# Side-chain replacements in a minibinder against CutA

The target is the bacterial divalent-cation tolerance protein CutA.

Target sequence: MANPAFQMVLVTAPDLEGARTLAHTLLQEKHCACVNLIPQILSLYHWQGEIHQDSEILMLIKTTTEKYAALEQRILELHPYDTPEVIALDIKEGQEKYLRWIAESTR

Starting binder sequence: QRRGLPSEAEFKIKMEFMRSMLRSLVLDGMMSLEDAQAVFQRYRAALRQGEPPPDAREIRRQARLAYAAAGGPFEHHHHADVDAALTELQ

This is the structural model for those sequences.
């Protein structure tokens, strides 16, 4: 059938406990196959004419391109930020068995 | 613009995010325990009433502004005291 494209989705979150629970929910609902949690990043950004810094969690979510829209919608419903960072990068290539597992785990 | 009551999963996840974020702010001296408890209770009430809760990112930004205005860290608290203050139990 079609060759499903795959994506890694980057999401930042304010804390590890919530990010872990969000990841479990997204996995249980089959919006993604895998989530890596990087437990601390420093986010530097412009706000009101200054550069601000926050300690945050980075979520690396692996899914198919087909699932992205539903995944994004669910994150927006559950995320504590009004405008959370949710961006996708295409996975150009990867180990065939792993990519197939992503497709199978999101069905 | 959120409308209506959150699902059990939505409520749980959002409360866990808020509690853990506020806990970290208090333990790091970036927010007073009193302010954190007030914000926590307001956030919970908004969710339970189906109203839009305060944005967590804006809460963090306001805490940083208050920290800068205070000129230093707020009072230190033990982990157990902070955890007790930020519980969902009535």

All structures and effects on binding are computed from a model of the interface, not measured.

## Helix 1 and helix 3

Round 1 makes the replacement E10T in binder helix 1, where the glutamate rests against target L78. The variant is predicted to bind better and is kept as the reference, the best design so far, on which the next replacements are made and judged. T10 hydrogen-bonds to target R74, and binder R60 gains a hydrogen bond to target Y81. A short hydroxyl side chain seems to suit this spot.

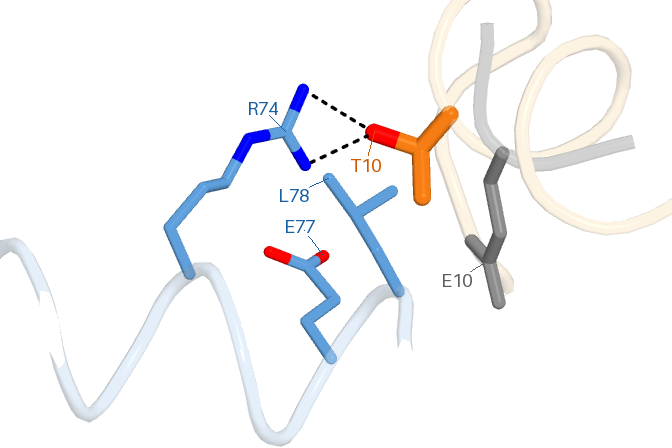
E10T beside target R74, E77 and L78, with the old side chain gray, the new one orange and target residues blue. In every panel, a dashed line is a polar contact in that particular model; the text follows the consensus of the predictions, so the two can differ.

Round 2 tests R57L in binder helix 3. The arginine lies against target Y81 and hydrogen-bonds to the backbone of target T83. R57L is neutral for predicted binding, so the reference stands. Leucine retains only the Y81 contact, which suggests that the hydrogen bond contributes little.

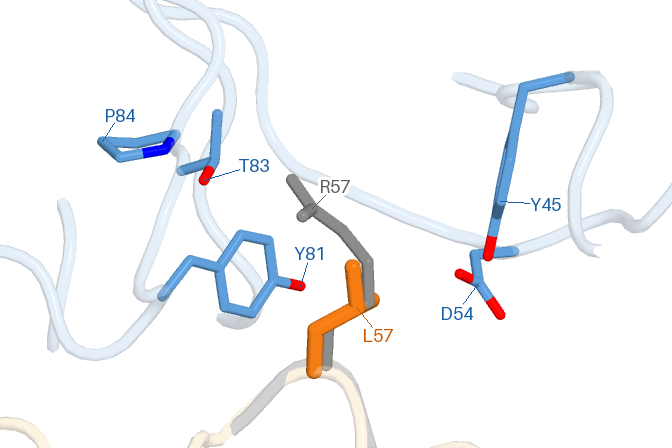
R57L with target Y45, D54, Y81, T83 and P84.

Round 3, T10Y, replaces the threonine that bonds to target R74. Due to T10Y, the modelled interaction is undermined, and T10 stays. Tyrosine lies against target E77 and L78 without bonding to R74, while binder K14 shifts its hydrogen bond from the backbone of target E77 to that of target H79. Like the starting glutamate, it may offer packing where the polar contact is worth more.

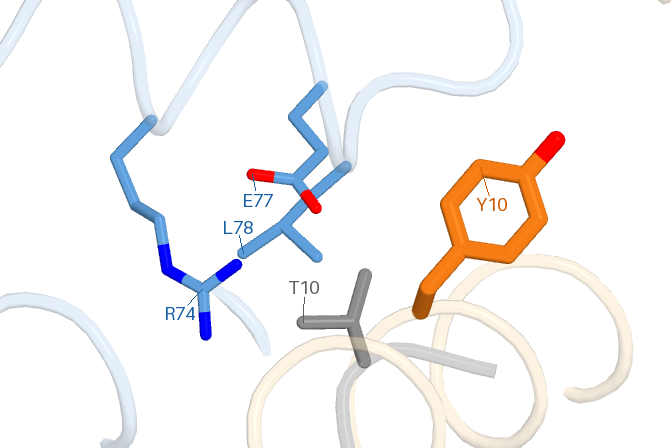
T10Y with target R74, E77 and L78.

## Around target P80

Round 4 makes F17Y in binder helix 1, where the ring sits among target P14, G18, L22 and P80. With F17Y on the binder, predicted binding falls far below the reference, and the variant is dropped. The model gives no reliable placement from which to read contacts. Possibly this largely nonpolar site has neither room nor a partner for the added hydroxyl.

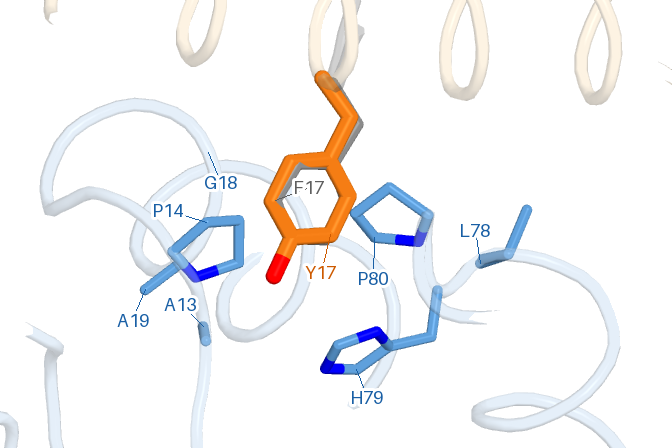
F17Y with target residues including P14, G18, L78 and P80.

Round 5 tests D55T in the loop before binder helix 3. The aspartate touches target D82 and hydrogen-bonds to its backbone, despite their like charges. Should D55T be made, recognition of the target is expected to deteriorate sharply, so D55 stays. The modelled complex is too uncertain to show why, although a branched threonine might distort the loop.

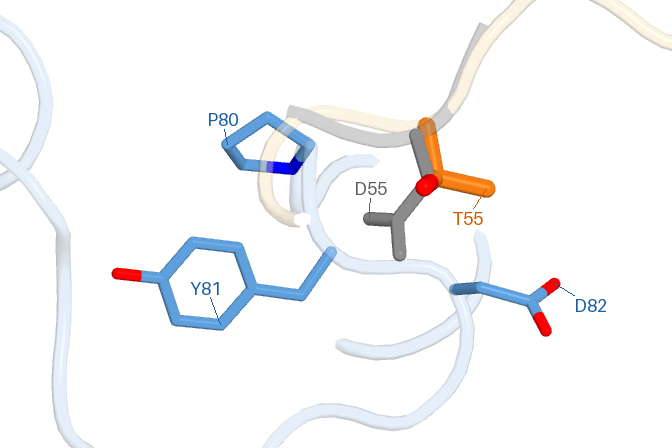
D55T with target P80, Y81 and D82.

Round 6 introduces A56F in binder helix 3. The alanine contacts target P80 and Y81, with a hydrogen bond between its backbone and that of P80. The variant shows no predicted gain or loss and is set aside. Phenylalanine preserves these contacts and reaches target P14, but binder R60 loses its hold on target P14 and S55. The changes may cancel.

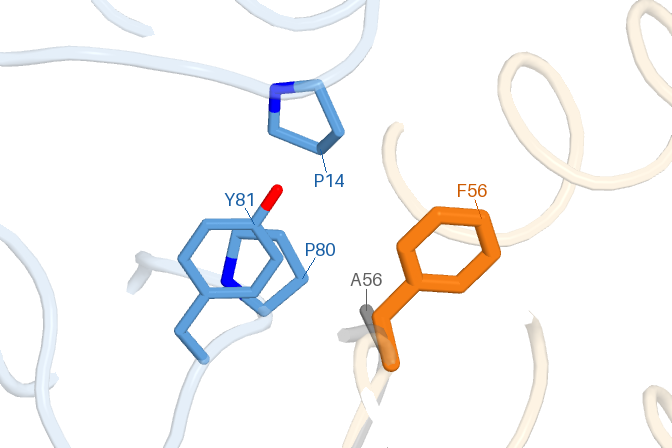
A56F with target P14, P80 and Y81.

Round 7, I13A, shortens a binder helix 1 residue that nestles against target T25 and L78. I13A is unfavorable for predicted binding and is rejected. Alanine only grazes L78, so the likely cost is lost hydrophobic packing.

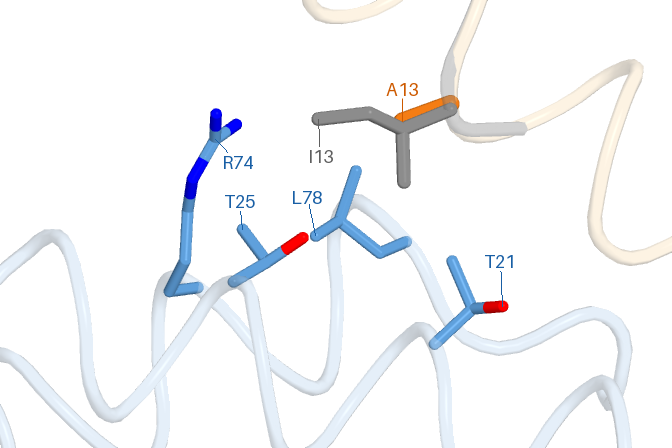
I13A with target T21, T25, R74 and L78.

Round 8 makes Y43I in binder helix 2, where the tyrosine just brushes target P80. The computed interaction is essentially undisturbed, and Y43 remains. Isoleucine has no lasting target contact, while binder M18 now meets P80. Position 43 appears peripheral.

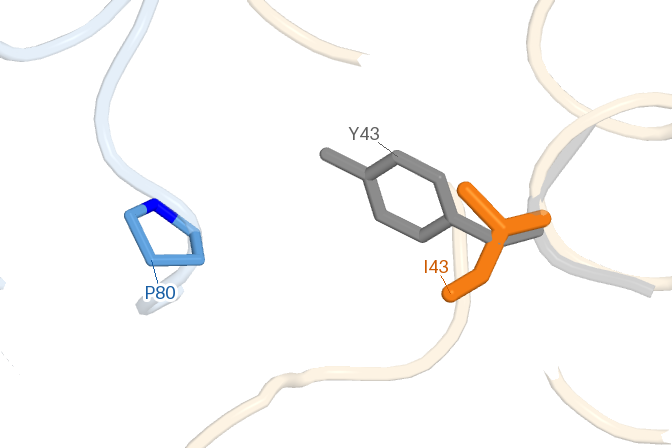
Y43I with target P80.

## Helix 3 and the preceding loop

Round 9 tests R57S, again replacing the arginine that contacts target Y81 and the T83 backbone. With R57S on the binder, predicted binding is level with the reference, which is retained. Even serine still touches Y81, so neither length nor charge seems necessary here.

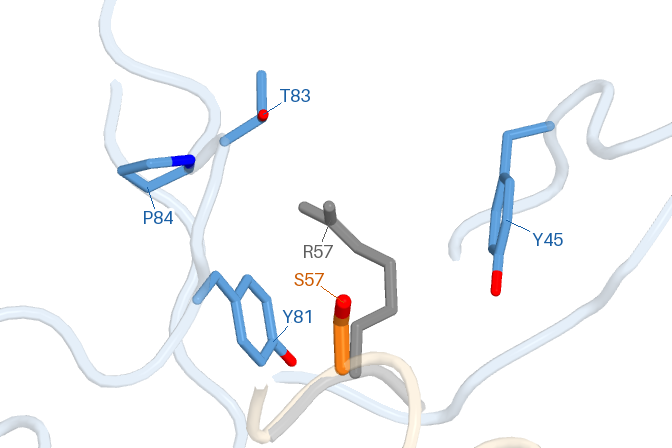
R57S with target Y45, Y81, T83 and P84.

Round 10 combines E58Q + R60Y in binder helix 3. E58 makes glancing contact with target W47, whereas R60 lies against target P14 and hydrogen-bonds to target Y81 and the S55 backbone. Should both be made, recognition is predicted to deteriorate, so neither is kept. Q58 still skims W47. Y60 touches P14 and bonds to its backbone but lacks the arginine's hydrogen bonds, and binder R57 loses its bond to target T83. Position 60 is the likelier cause, though the pair does not isolate it.

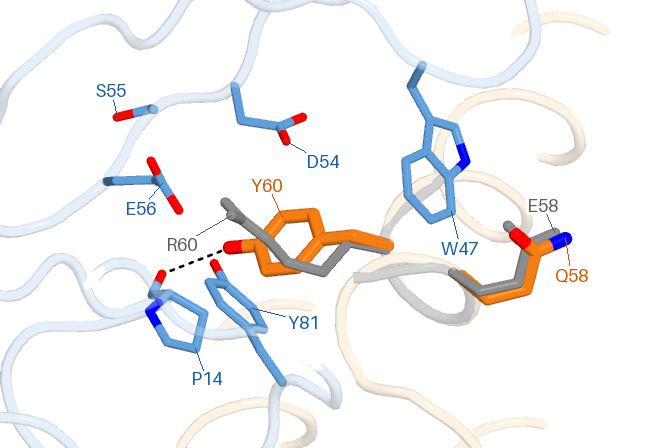
E58Q + R60Y with target P14, W47, D54, S55, E56 and Y81.

Round 11, R61M, replaces a binder helix 3 arginine that hydrogen-bonds to target Y45 and leans on target W47. The variant brings neither gain nor loss in the model and is not adopted. Methionine lies against both rings, and binder R60 gains a salt bridge to target D54, perhaps compensating for the missing bond.

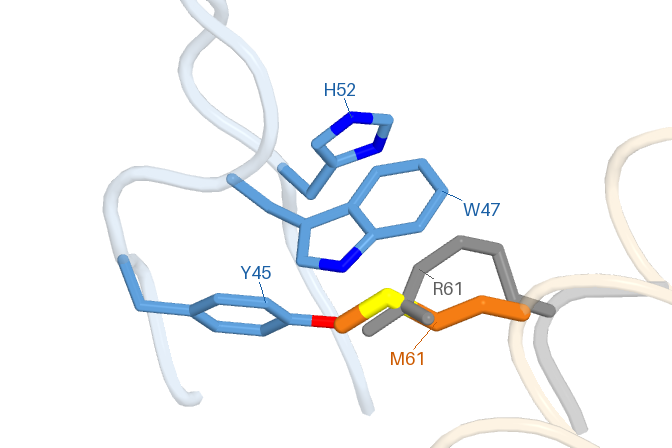
R61M with target Y45, W47 and H52.

Round 12 pairs E16Y + R57Q. Binder E16, in helix 1, scarcely reaches target T21, and binder R57 contacts target Y81 and T83. The pair is neutral for predicted binding, leaving the reference unchanged. Y16 hydrogen-bonds to target E17 and rests on T21, Q57 keeps only the Y81 contact, and binder R60 bridges to target D54. The contacts do not explain why these additions bring no benefit.

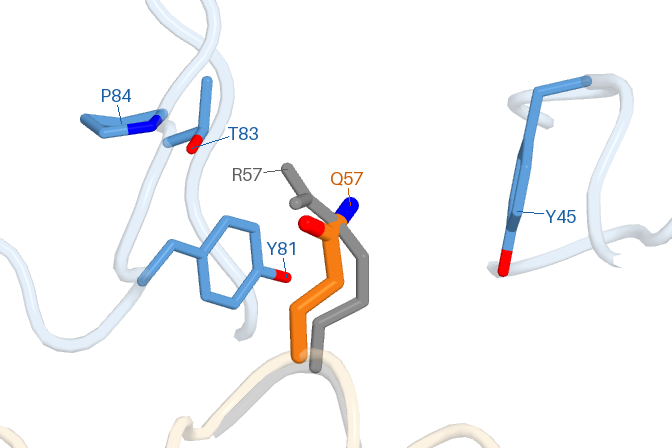
R57Q with target Y45, Y81, T83 and P84.

Round 13, D55E, lengthens the binder loop residue that bonds to the backbone of target D82. Due to D55E, the predicted interaction is weakened, and aspartate is retained. Glutamate makes the same contacts, so they do not account for the loss. Taken with D55T, the result suggests that the loop depends on the particular size and shape of aspartate.

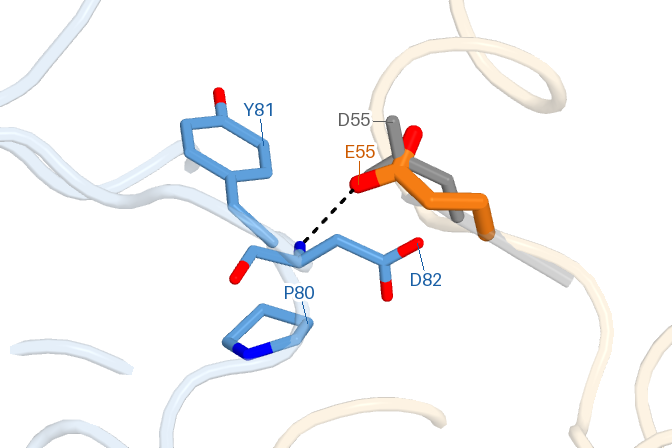
D55E with target P80, Y81 and D82.

## Around target P14, E17 and D54

Round 14 combines M21F + H79R. Binder M21, in helix 1, touches target P14, while binder H79, in helix 4, has no persistent target contact. With both on the binder, predicted binding rises, and this variant becomes the reference. F21 rests on P14, and binder R79 and R23 both form salt bridges with target E17. Binder R60 gives up target P14 and S55 and gains a salt bridge to target D54. Aromatic packing on proline and charge pairing could each help, but their effects cannot be separated.

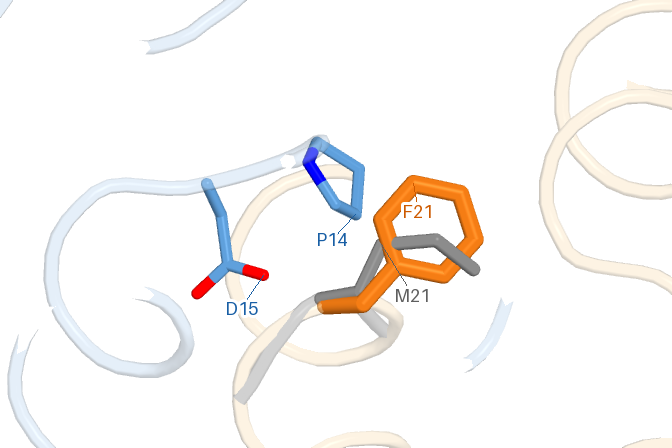
M21F with target P14 and D15.

Round 15 tests R23N + R60L. Binder R23, in helix 1, pairs with target E17, and binder R60 now bridges to target D54 and E56 and hydrogen-bonds to target Y81. Should both be replaced, recognition is expected to worsen, so the arginines stay. N23 has no stable contact, L60 only grazes D54, and binder R79 also loses its bridge to E17. Lost charge pairing is the probable cause, with each position's share unknown.

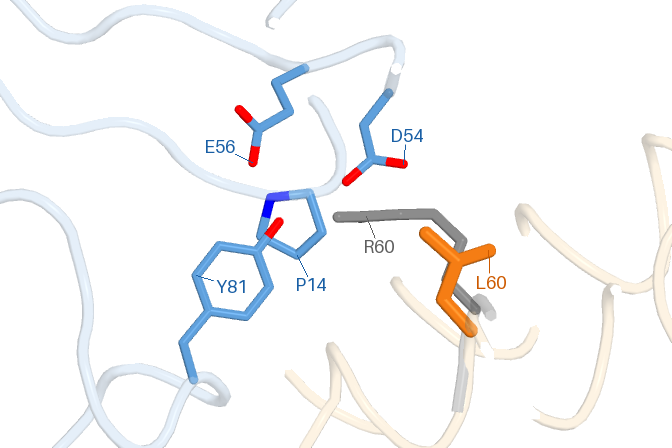
R60L with target P14, D54, E56 and Y81.

Round 16 makes F17I, replacing the binder ring that sits among target P14, G18, L22 and P80. The variant is predicted to bind better and is kept as the new reference. Isoleucine retains L22 and P80 and exchanges the other contacts for target T21. Together with F17Y, this suggests that the site prefers a compact nonpolar side chain to a longer or polar-tipped one.

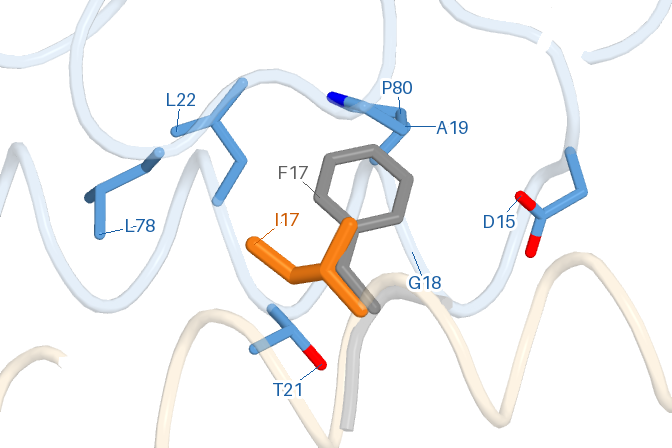
F17I with target residues including G18, T21, L22 and P80.

Round 17, R64A, replaces a binder helix 3 arginine that forms a salt bridge with target D54 and bonds to the backbone of target Q53. R64A is neutral for computed binding and is not carried forward. Alanine makes no sustained contact, and binder R60 trades target D54 and Y81 for backbone bonds to target P14 and S55. This rearrangement may cushion the loss.

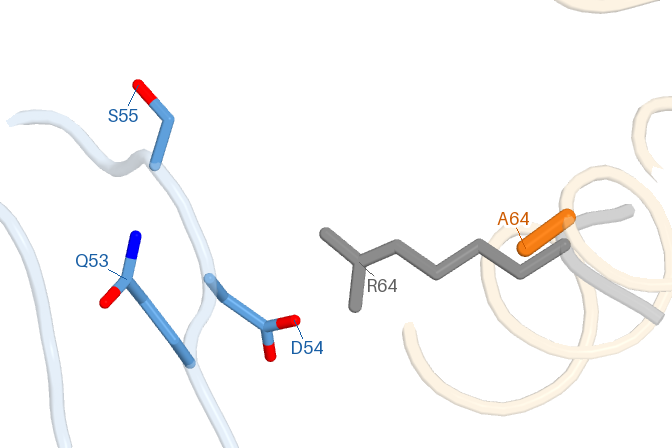
R64A with target Q53, D54 and S55.

Round 18 tests S20F in binder helix 1, where the serine touches target E17. S20F leaves the predicted strength of the interaction about the same, and S20 stays. The ring covers target E17 and G18, but binder R23 and R79 lose their salt bridges to E17. Added packing plausibly offsets lost charge pairing.

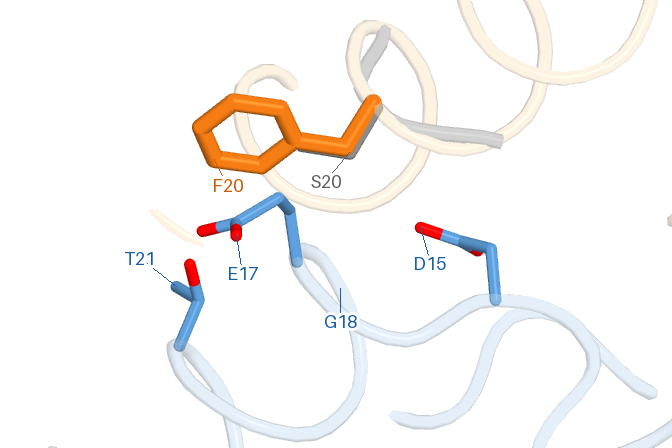
S20F with target D15, E17, G18 and T21.

## The whole interface

The best design is the reference from round 16, E10T + F17I + M21F + H79R, which is predicted to bind far better than the start.

Final binder sequence: QRRGLPSEATFKIKMEIMRSFLRSLVLDGMMSLEDAQAVFQRYRAALRQGEPPPDAREIRRQARLAYAAAGGPFEHHHRADVDAALTELQ

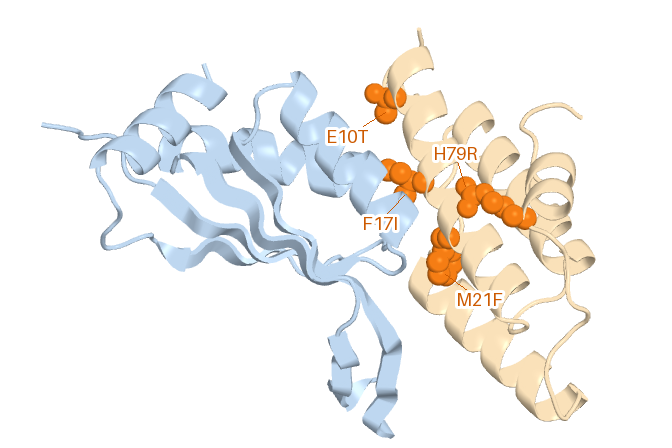
The final complex, with the target pale blue, the binder pale orange and side chains that differ from the start as orange spheres.

The predictions favor a nonpolar face on binder helix 1, with isoleucine at position 13 against target L78 and at position 17 against target T21, L22 and P80. Beside these, threonine at binder position 10 bonds to target R74. In the binder loop, aspartate is the preferred residue of those tried at position 55, next to target D82.

They also favor binder arginines facing acidic residues: R60 toward target D54 and E56, and R23 and R79 toward target E17. That evidence, like the support for binder F21 on target P14, comes from paired replacements. Binder positions 16, 20, 43, 56, 57, 61 and 64 tolerate the replacements tried, without predicted benefit.

The changes to avoid on the binder, according to the predictions, are tyrosine at 17 and threonine at 55 above all, followed by tyrosine at 10, alanine at 13, glutamate at 55 and the paired replacements that remove R60.